The target was an Activator of Hsp90 ATPase homologue 1/2-like C-terminal domain-containing protein, and the starting design was an 86-residue helical minibinder.

Target sequence: MENTQNPPAEIDTDAFVVRRTIRIAAPREKVWRTVTEPELVSQWFGRITLEGTGAGAVGTIGWPGERRVPIRVETFVPTTEVSYRWCNEEGPLSETVDDERATVFTFTLEDAPGGTQLTVVETGFGGTSDPQQMMADHRGGWDAELDKLVALLERGA

Starting sequence: MKVLSDEVLEELLENVYLGGFAEEYKEKIEKILKENGVDNLSVKEVLNVAYESEVDEIVEFFKENGIEVNKELMEDFFKKQKFRRR

Structure prediction before any mutation:
């Protein structure tokens, strides 16, 4: 029985949340490394560089043709949960995350038949300069980027 | 001055965006560069400038290396592929 196609990301307008749950036909530890190790994250997401490991690691992330944005690892529970805080505001950015304008995205991993279930939840849009637009942009972003993650991991599985 | 056609530029940008440093996309980028006579830039240089620079800087980098690219096409391509709104 083939897996069903992964559903798109959804916006919860009242809670200011973007959420997506996907299935990946790959072992949980491999998924974990691919969403936490900078060199592996950089293969499907933005190019991320971090100083330090685990909670409190800081650095930047960027996509081609765009300025890099500051990012910080907030929570780090090996093989289970990692969260990142980042700021995507227009205009000048500080070298470090501006907590007033930042959002936090959290990857949660669970075992599932045939692989791993990954859920992303991004929160904090209510503090941003244009919450509705940023949620719309990030819904599209989680659709595109997590599909790349699935493709990367299932090629290697 | 060498001009990359819009079709070649789009193909290049797609492979830069899709994998960045993943080995299979590096090989595709290298092939595109070779097939279009870009002998003076490595895959690593192209990836680094793309990921470290905004569009104006990328266009200037190519120009400094004797390669003309369609700036508007590059802007439109990256705008569609990003988390950030335009």
């Amino acid at each position: 029985m083939e897996n069903t196609q992964n559903p798109p990301a959804e916006i919860d307008t009242d809670a200011f949340v973007v959420r997506r749950t996907i299935r990946i036909a790959a072992p949980r530890e491999k998924v974990w490394r691919t969403v936490t190790e900078p060199e592996l994250v950089s293969q499907w997401f933005g190019r991320i560089t971090l100083e330090g490991t685990g909670a409190g690691a800081v650095g930047t992330i960027g996509w081609p043709g765009e300025r890099r944005v500051p990012i910080r690892v907030e929570t780090f529970v090996p093989t289970t949960e990692v969260s990142y805080r980042w700021c995507n505001e227009e205009g000048p950015l500080s070298e470090t995350v501006d907590d007033e304008r930042a959002t936090v995205f959290t990857f949660t991993l669970e075992d599932a038949p045939g692989g791993t279930q990954l859920t992303v939840v991004e929160t904090g849009f209510g503090g941003t300069s244009d919450p509705q637009q940023m949620m719309a942009d990030h819904r599209g972003g989680w659709d595109a980027e997590l599909d790349k993650l699935v493709a990367l991991l299932e090629r290697g599985a | 001055m060498k001009v990359l056609s819009d079709e070649v530029l789009e193909e290049l940008l797609e492979n830069v965006y899709l994998g960045g440093f993943a080995e299979e996309y590096k090989e595709k980028i290298e092939k595109i560069l070779k097939e279009n006579g870009v002998d003076n830039l490595s895959v690593k240089e192209v990836l680094n400038v793309a990921y470290e620079s905004e569009v104006d800087e990328i266009v200037e980098f190519f120009k400094e290396n004797g390669i003309e690219v369609n700036k508007e096409l590059m802007e439109d391509f990256f705008k569609k592929q990003k988390f950030r709104r335009r």

All structures and changes in binding were computed, not measured.

The binder's Val16, Tyr17, Tyr51 and Phe78 gathered around the target's Trp63–Gly65 loop, while Ala50 and Ser53 formed backbone hydrogen bonds with Gly65. The binder's Glu24 and Glu52 paired with the target's Arg155 and Arg47, and its tail placed Phe83 in a largely aromatic pocket. This design was the initial reference, the best so far, on which variants were built and against which they were judged.

The first variant was E52K/K82E. Glu52, in helix 3, had formed a salt bridge with the target's Arg47, and Lys82, in the tail, had grazed Glu66 and Asp137. After these edits, the predicted affinity was far lower. No reliable pose emerged. Each reversal may have brought like charges together, but their effects could not be separated.

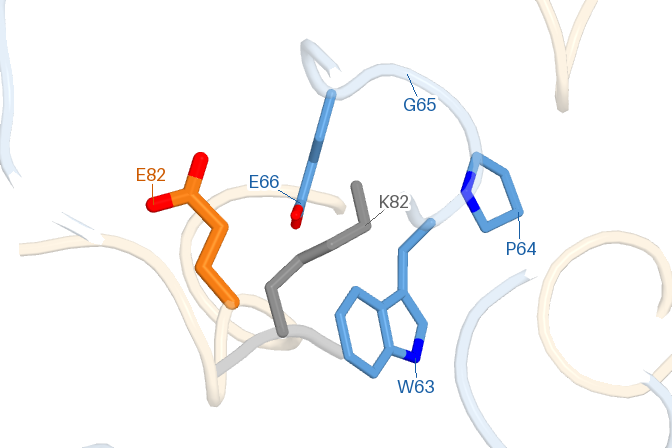
K82E near the target's Trp63, Pro64, Gly65 and Glu66, with the old side chain gray, the new one orange and target residues blue. In every panel, a dashed line is a polar contact in that particular model; a bond that most other predictions lack is treated as absent in the text.

F21Y added a hydroxyl to a loop residue that lay against the target's Arg47. Our calculations indicated that it was roughly neutral toward complex formation, so it was not kept. Tyrosine preserved the contact, presumably through the shared ring. Elsewhere, the binder's Arg85 gained contacts and its Asn48 lost a hydrogen bond to Arg47.

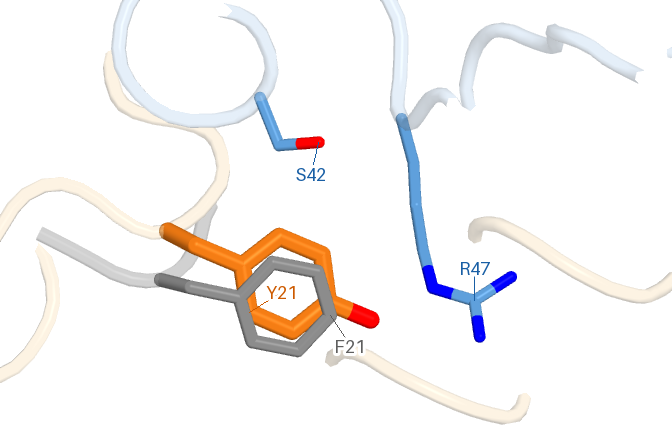
F21Y beside the target's Ser42 and Arg47.

Y51K replaced a helix 3 residue that had packed against the target's Arg47, Trp63 and Pro64 and made a backbone hydrogen bond with Arg68. It left the design a much weaker predicted binder. The complex could not be modelled with confidence. Lysine probably lacked the flat surface this site suits, and added positive charge near arginines.

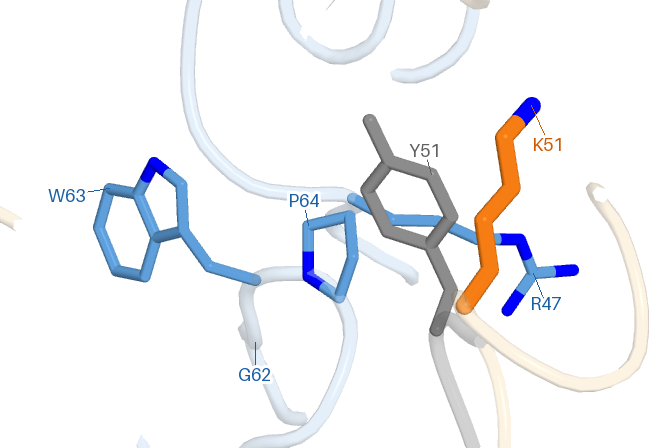
Y51K with the target's Arg47, Gly62, Trp63 and Pro64.

In S53P/F83Q, the loop residue Ser53 had bonded backbone to backbone with the target's Gly65, and Phe83 had nestled among Phe45, Trp63, Trp86, His138, Gly141, Trp142 and Glu145. The computed affinity fell sharply. Again there was no dependable pose. Proline restricts the backbone and cannot donate a hydrogen bond, while glutamine is a polar substitute for a buried ring; either could have been responsible.

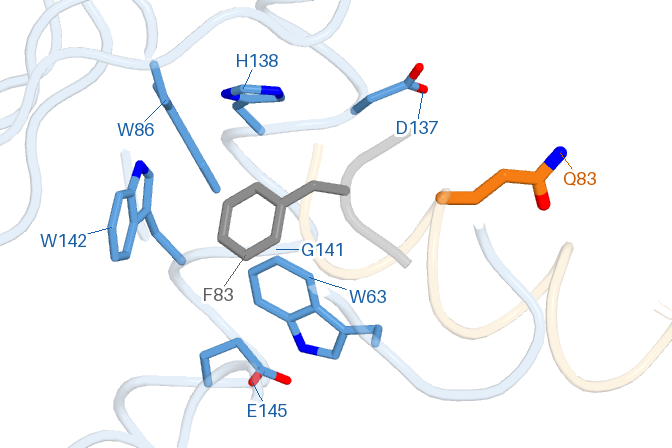
F83Q, laid onto the earlier pose, among the target's Trp63, Trp86, Asp137, His138, Gly141, Trp142 and Glu145.

F21Y/A22S altered adjacent loop residues that had rested on the target's Arg47 and Gln43, respectively. The calculations indicated that the pair favored complex formation, and it became the reference. Tyr21 stayed on Arg47, while Ser22 only brushed Gln43 and Leu152. Since F21Y alone had been neutral, the gain seemed to need serine, alone or with tyrosine, though the contacts did not show why.

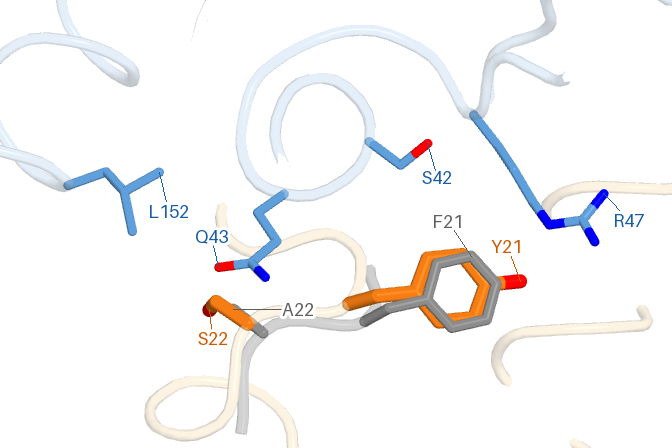
F21Y/A22S with the target's Ser42, Gln43, Arg47 and Leu152.

R85K changed a tail residue that, in this reference, formed a salt bridge with the target's Glu66. It left an about equally good predicted binder and was set aside. Lysine lay against the target's Asp137 instead. With several acidic groups nearby, either positive side chain could probably be accommodated.

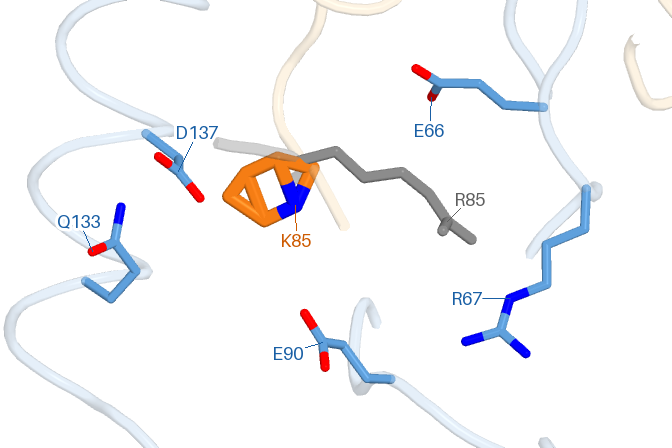
R85K amid the target's Glu66, Arg67, Glu90, Gln133 and Asp137.

A50F enlarged a helix 3 residue whose contact had been a backbone hydrogen bond to the target's Gly65. After this edit, the predicted affinity was higher, and Phe50 was carried forward. The bond persisted, and the binder's Tyr21 gained packing against the target's Ser42. The ring made no steady target contact itself, so its benefit may have been indirect.

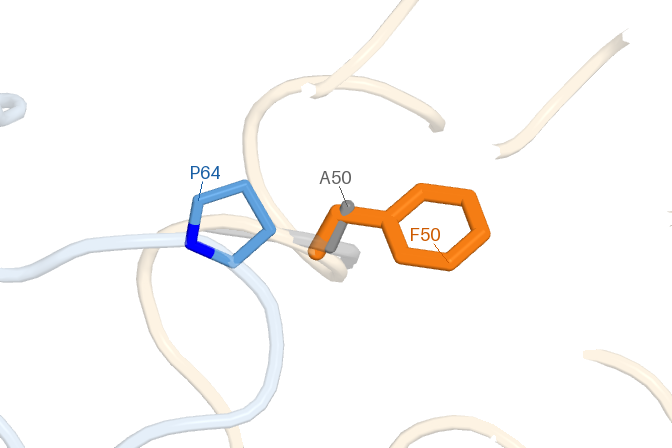
A50F near the target's Pro64.

N48D put a negative charge on a helix 3 residue that by then only skimmed the target's Arg47. The modelling indicated that it favored complex formation, and it joined the reference. Aspartate remained at the fringe, while the binder's Tyr17 traded packing on the target's Pro64 for Lys148. Longer-range attraction to Arg47 was a plausible reason, although no salt bridge appeared.

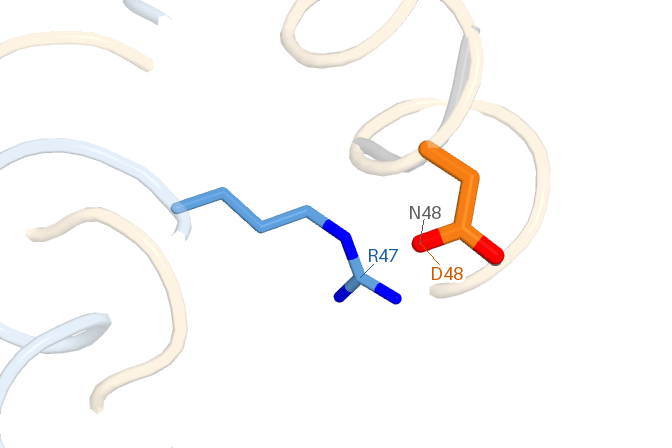
N48D near the target's Arg47.

E54D shortened a loop residue that had leaned on the target's Arg67. It made the design a weaker predicted binder and was dropped. Aspartate scarcely reached Gly65, and the binder's Ser53 lost its backbone bond to that residue. With the charge unchanged, glutamate's extra length appeared to matter.

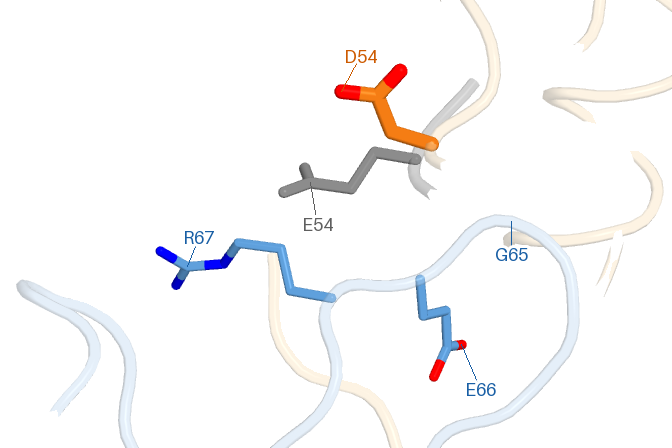
E54D with the target's Gly65, Glu66 and Arg67.

E24R/F50Y involved Glu24, in helix 2, which had paired with the target's Arg155, and Phe50, whose backbone bonded to Gly65. Afterwards, the predicted affinity was far lower, and the reference stood. Tyr50 kept the backbone bond, but Arg24 sat close to Arg155, and the binder's Tyr21 lost a backbone bond to the target's Ser42. Repulsion between the arginines was the likelier cause, though neither edit was tested alone.

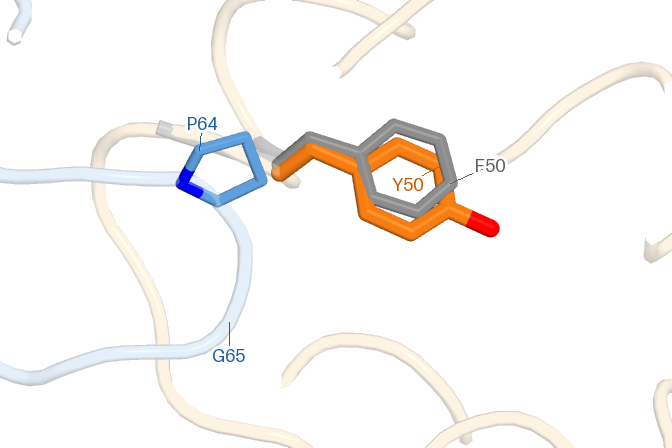
F50Y near the target's Pro64 and Gly65.

V55T/F83I changed Val55, in helix 4, which had only grazed the target's Gly65, and Phe83, the occupant of the aromatic pocket. Our calculations indicated that the pair was about neutral toward complex formation, and it was not adopted. Thr55 stayed peripheral, and Ile83 made no lasting contact. However, the binder's Arg85 now packed against the target's Trp63, and its Lys82 paired with Glu90. The rearranged tail may have compensated for the missing ring.

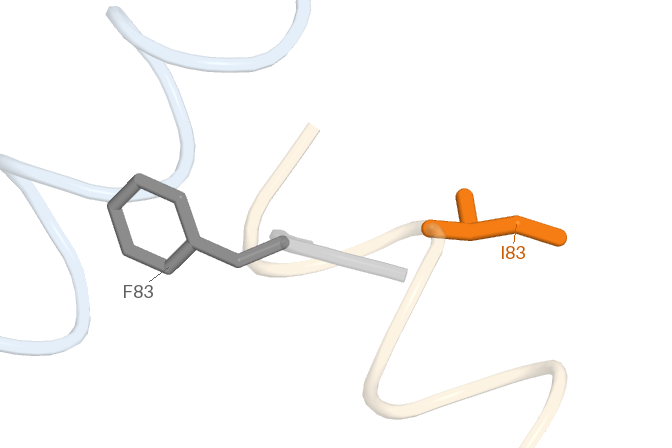
F83I, with the old binder laid onto the new pose and no target residue close enough to draw.

E54Y/F83I combined the same tail edit with replacement of the glutamate resting on the target's Arg67. This left a much weaker predicted binder, which was discarded. Tyr54 lay against Glu66 and Arg67, Ile83 again found no stable partner, and the pose shifted, breaking the backbone bonds of the binder's Tyr21 and Ser53. Because F83I had been tolerated alongside V55T, suspicion fell on Tyr54 or on this particular combination.

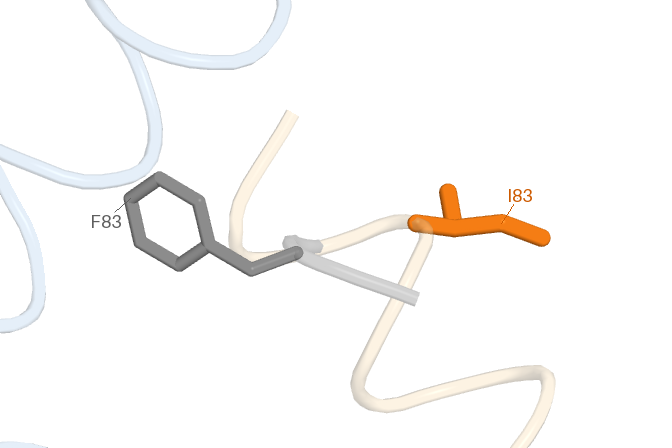
F83I, with the old binder laid onto this variant's pose and no target residue within drawing range.

F78H altered a helix 5 residue that had covered the target's Pro64 and Gly65. After the edit, the computed affinity was lower, so Phe78 stayed. Histidine hydrogen-bonded to the Pro64 backbone and touched Gly65 and Glu66, but the binder's Tyr17 lost its bond to Glu145 and its packing on Lys148. New polar contacts apparently did not repay the lost hydrophobic packing and nearby disruption.

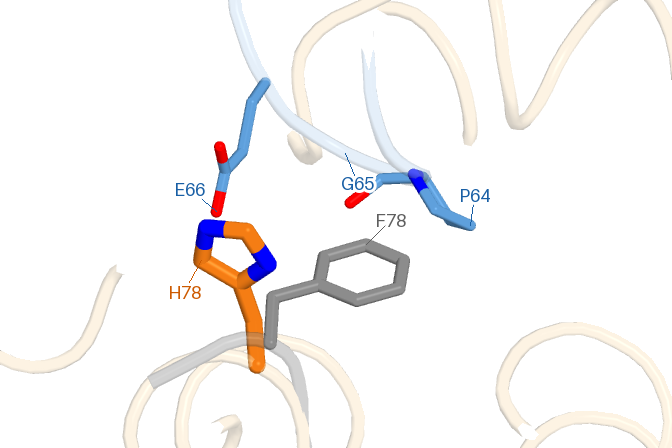
F78H with the target's Pro64, Gly65 and Glu66.

S22N enlarged the loop serine, which now sat against the target's Gln43. The calculations indicated that it disfavored complex formation, and serine was retained. Asparagine made only glancing contact with Gln43, Leu152 and Arg155, and the binder's Tyr21 lost its backbone bond to Ser42. The bulkier side chain may have unsettled the loop.

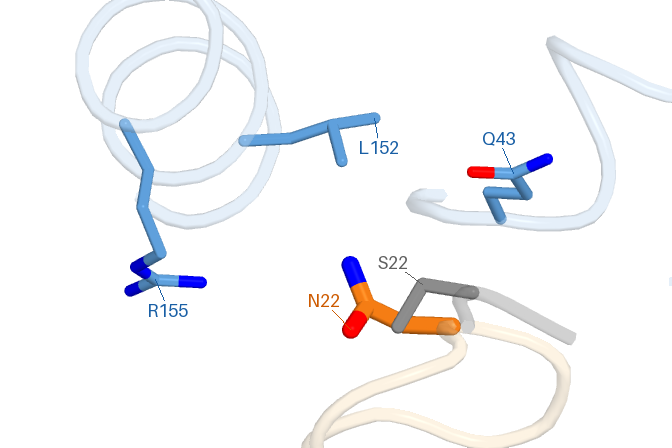
S22N near the target's Gln43, Leu152 and Arg155.

E52F replaced the glutamate that had packed against the target's Arg47 and formed a salt bridge with it. It left the design a stronger predicted binder and became the reference. Phenylalanine spread across Arg47, Thr49 and Arg68. Aromatic rings can stack against arginine, and this broader contact probably outweighed an exposed salt bridge.

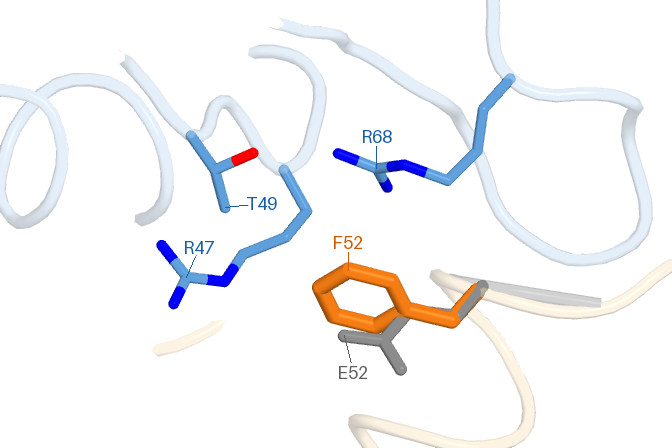
E52F with the target's Arg47, Thr49 and Arg68.

The best design overall carried F21Y/A22S/N48D/A50F/E52F. It had a confidently modelled interface and was predicted to bind far better than the starting design.

Final sequence: MKVLSDEVLEELLENVYLGGYSEEYKEKIEKILKENGVDNLSVKEVLDVFYFSEVDEIVEFFKENGIEVNKELMEDFFKKQKFRRR

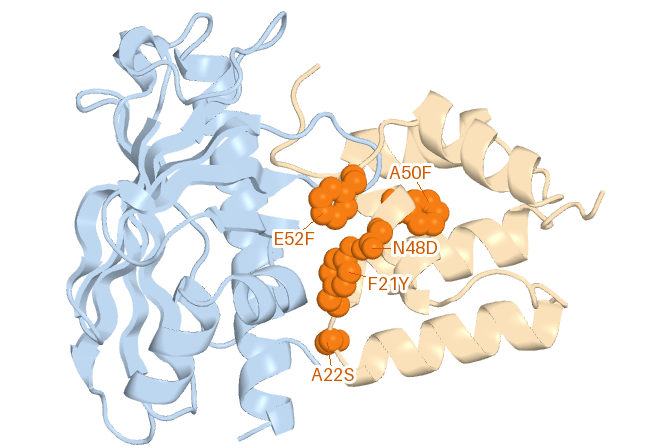
The final complex, with the target pale blue, the binder pale orange and side chains that differ from the start as orange spheres.

Against this target, the predictions favored aromatic coverage of Arg47 and the Trp63–Gly65 loop, supplied by the binder's Tyr51, Phe52, Phe78 and either ring at 21. They also favored phenylalanine at 50, small polar serine at 22, aspartate at 48 near the target's Arg47, and glutamates at 24 and 54 facing Arg155 and Arg67. The backbone bonds from binder positions 50 and 53 to the target's Gly65, and from 21 to Ser42, appeared worth preserving, as did Tyr17's contacts with Glu145 and Lys148. The tail seemed more forgiving: position 85 accepted either positive residue, and Phe83, despite filling a pocket, was replaceable in one context.

The predictions argued against lysine at binder position 51, histidine at 78, asparagine at 22 and aspartate at 54. On the less certain evidence of paired edits, they also discouraged positive charge at 24 or 52, proline at 53 and tyrosine at 54.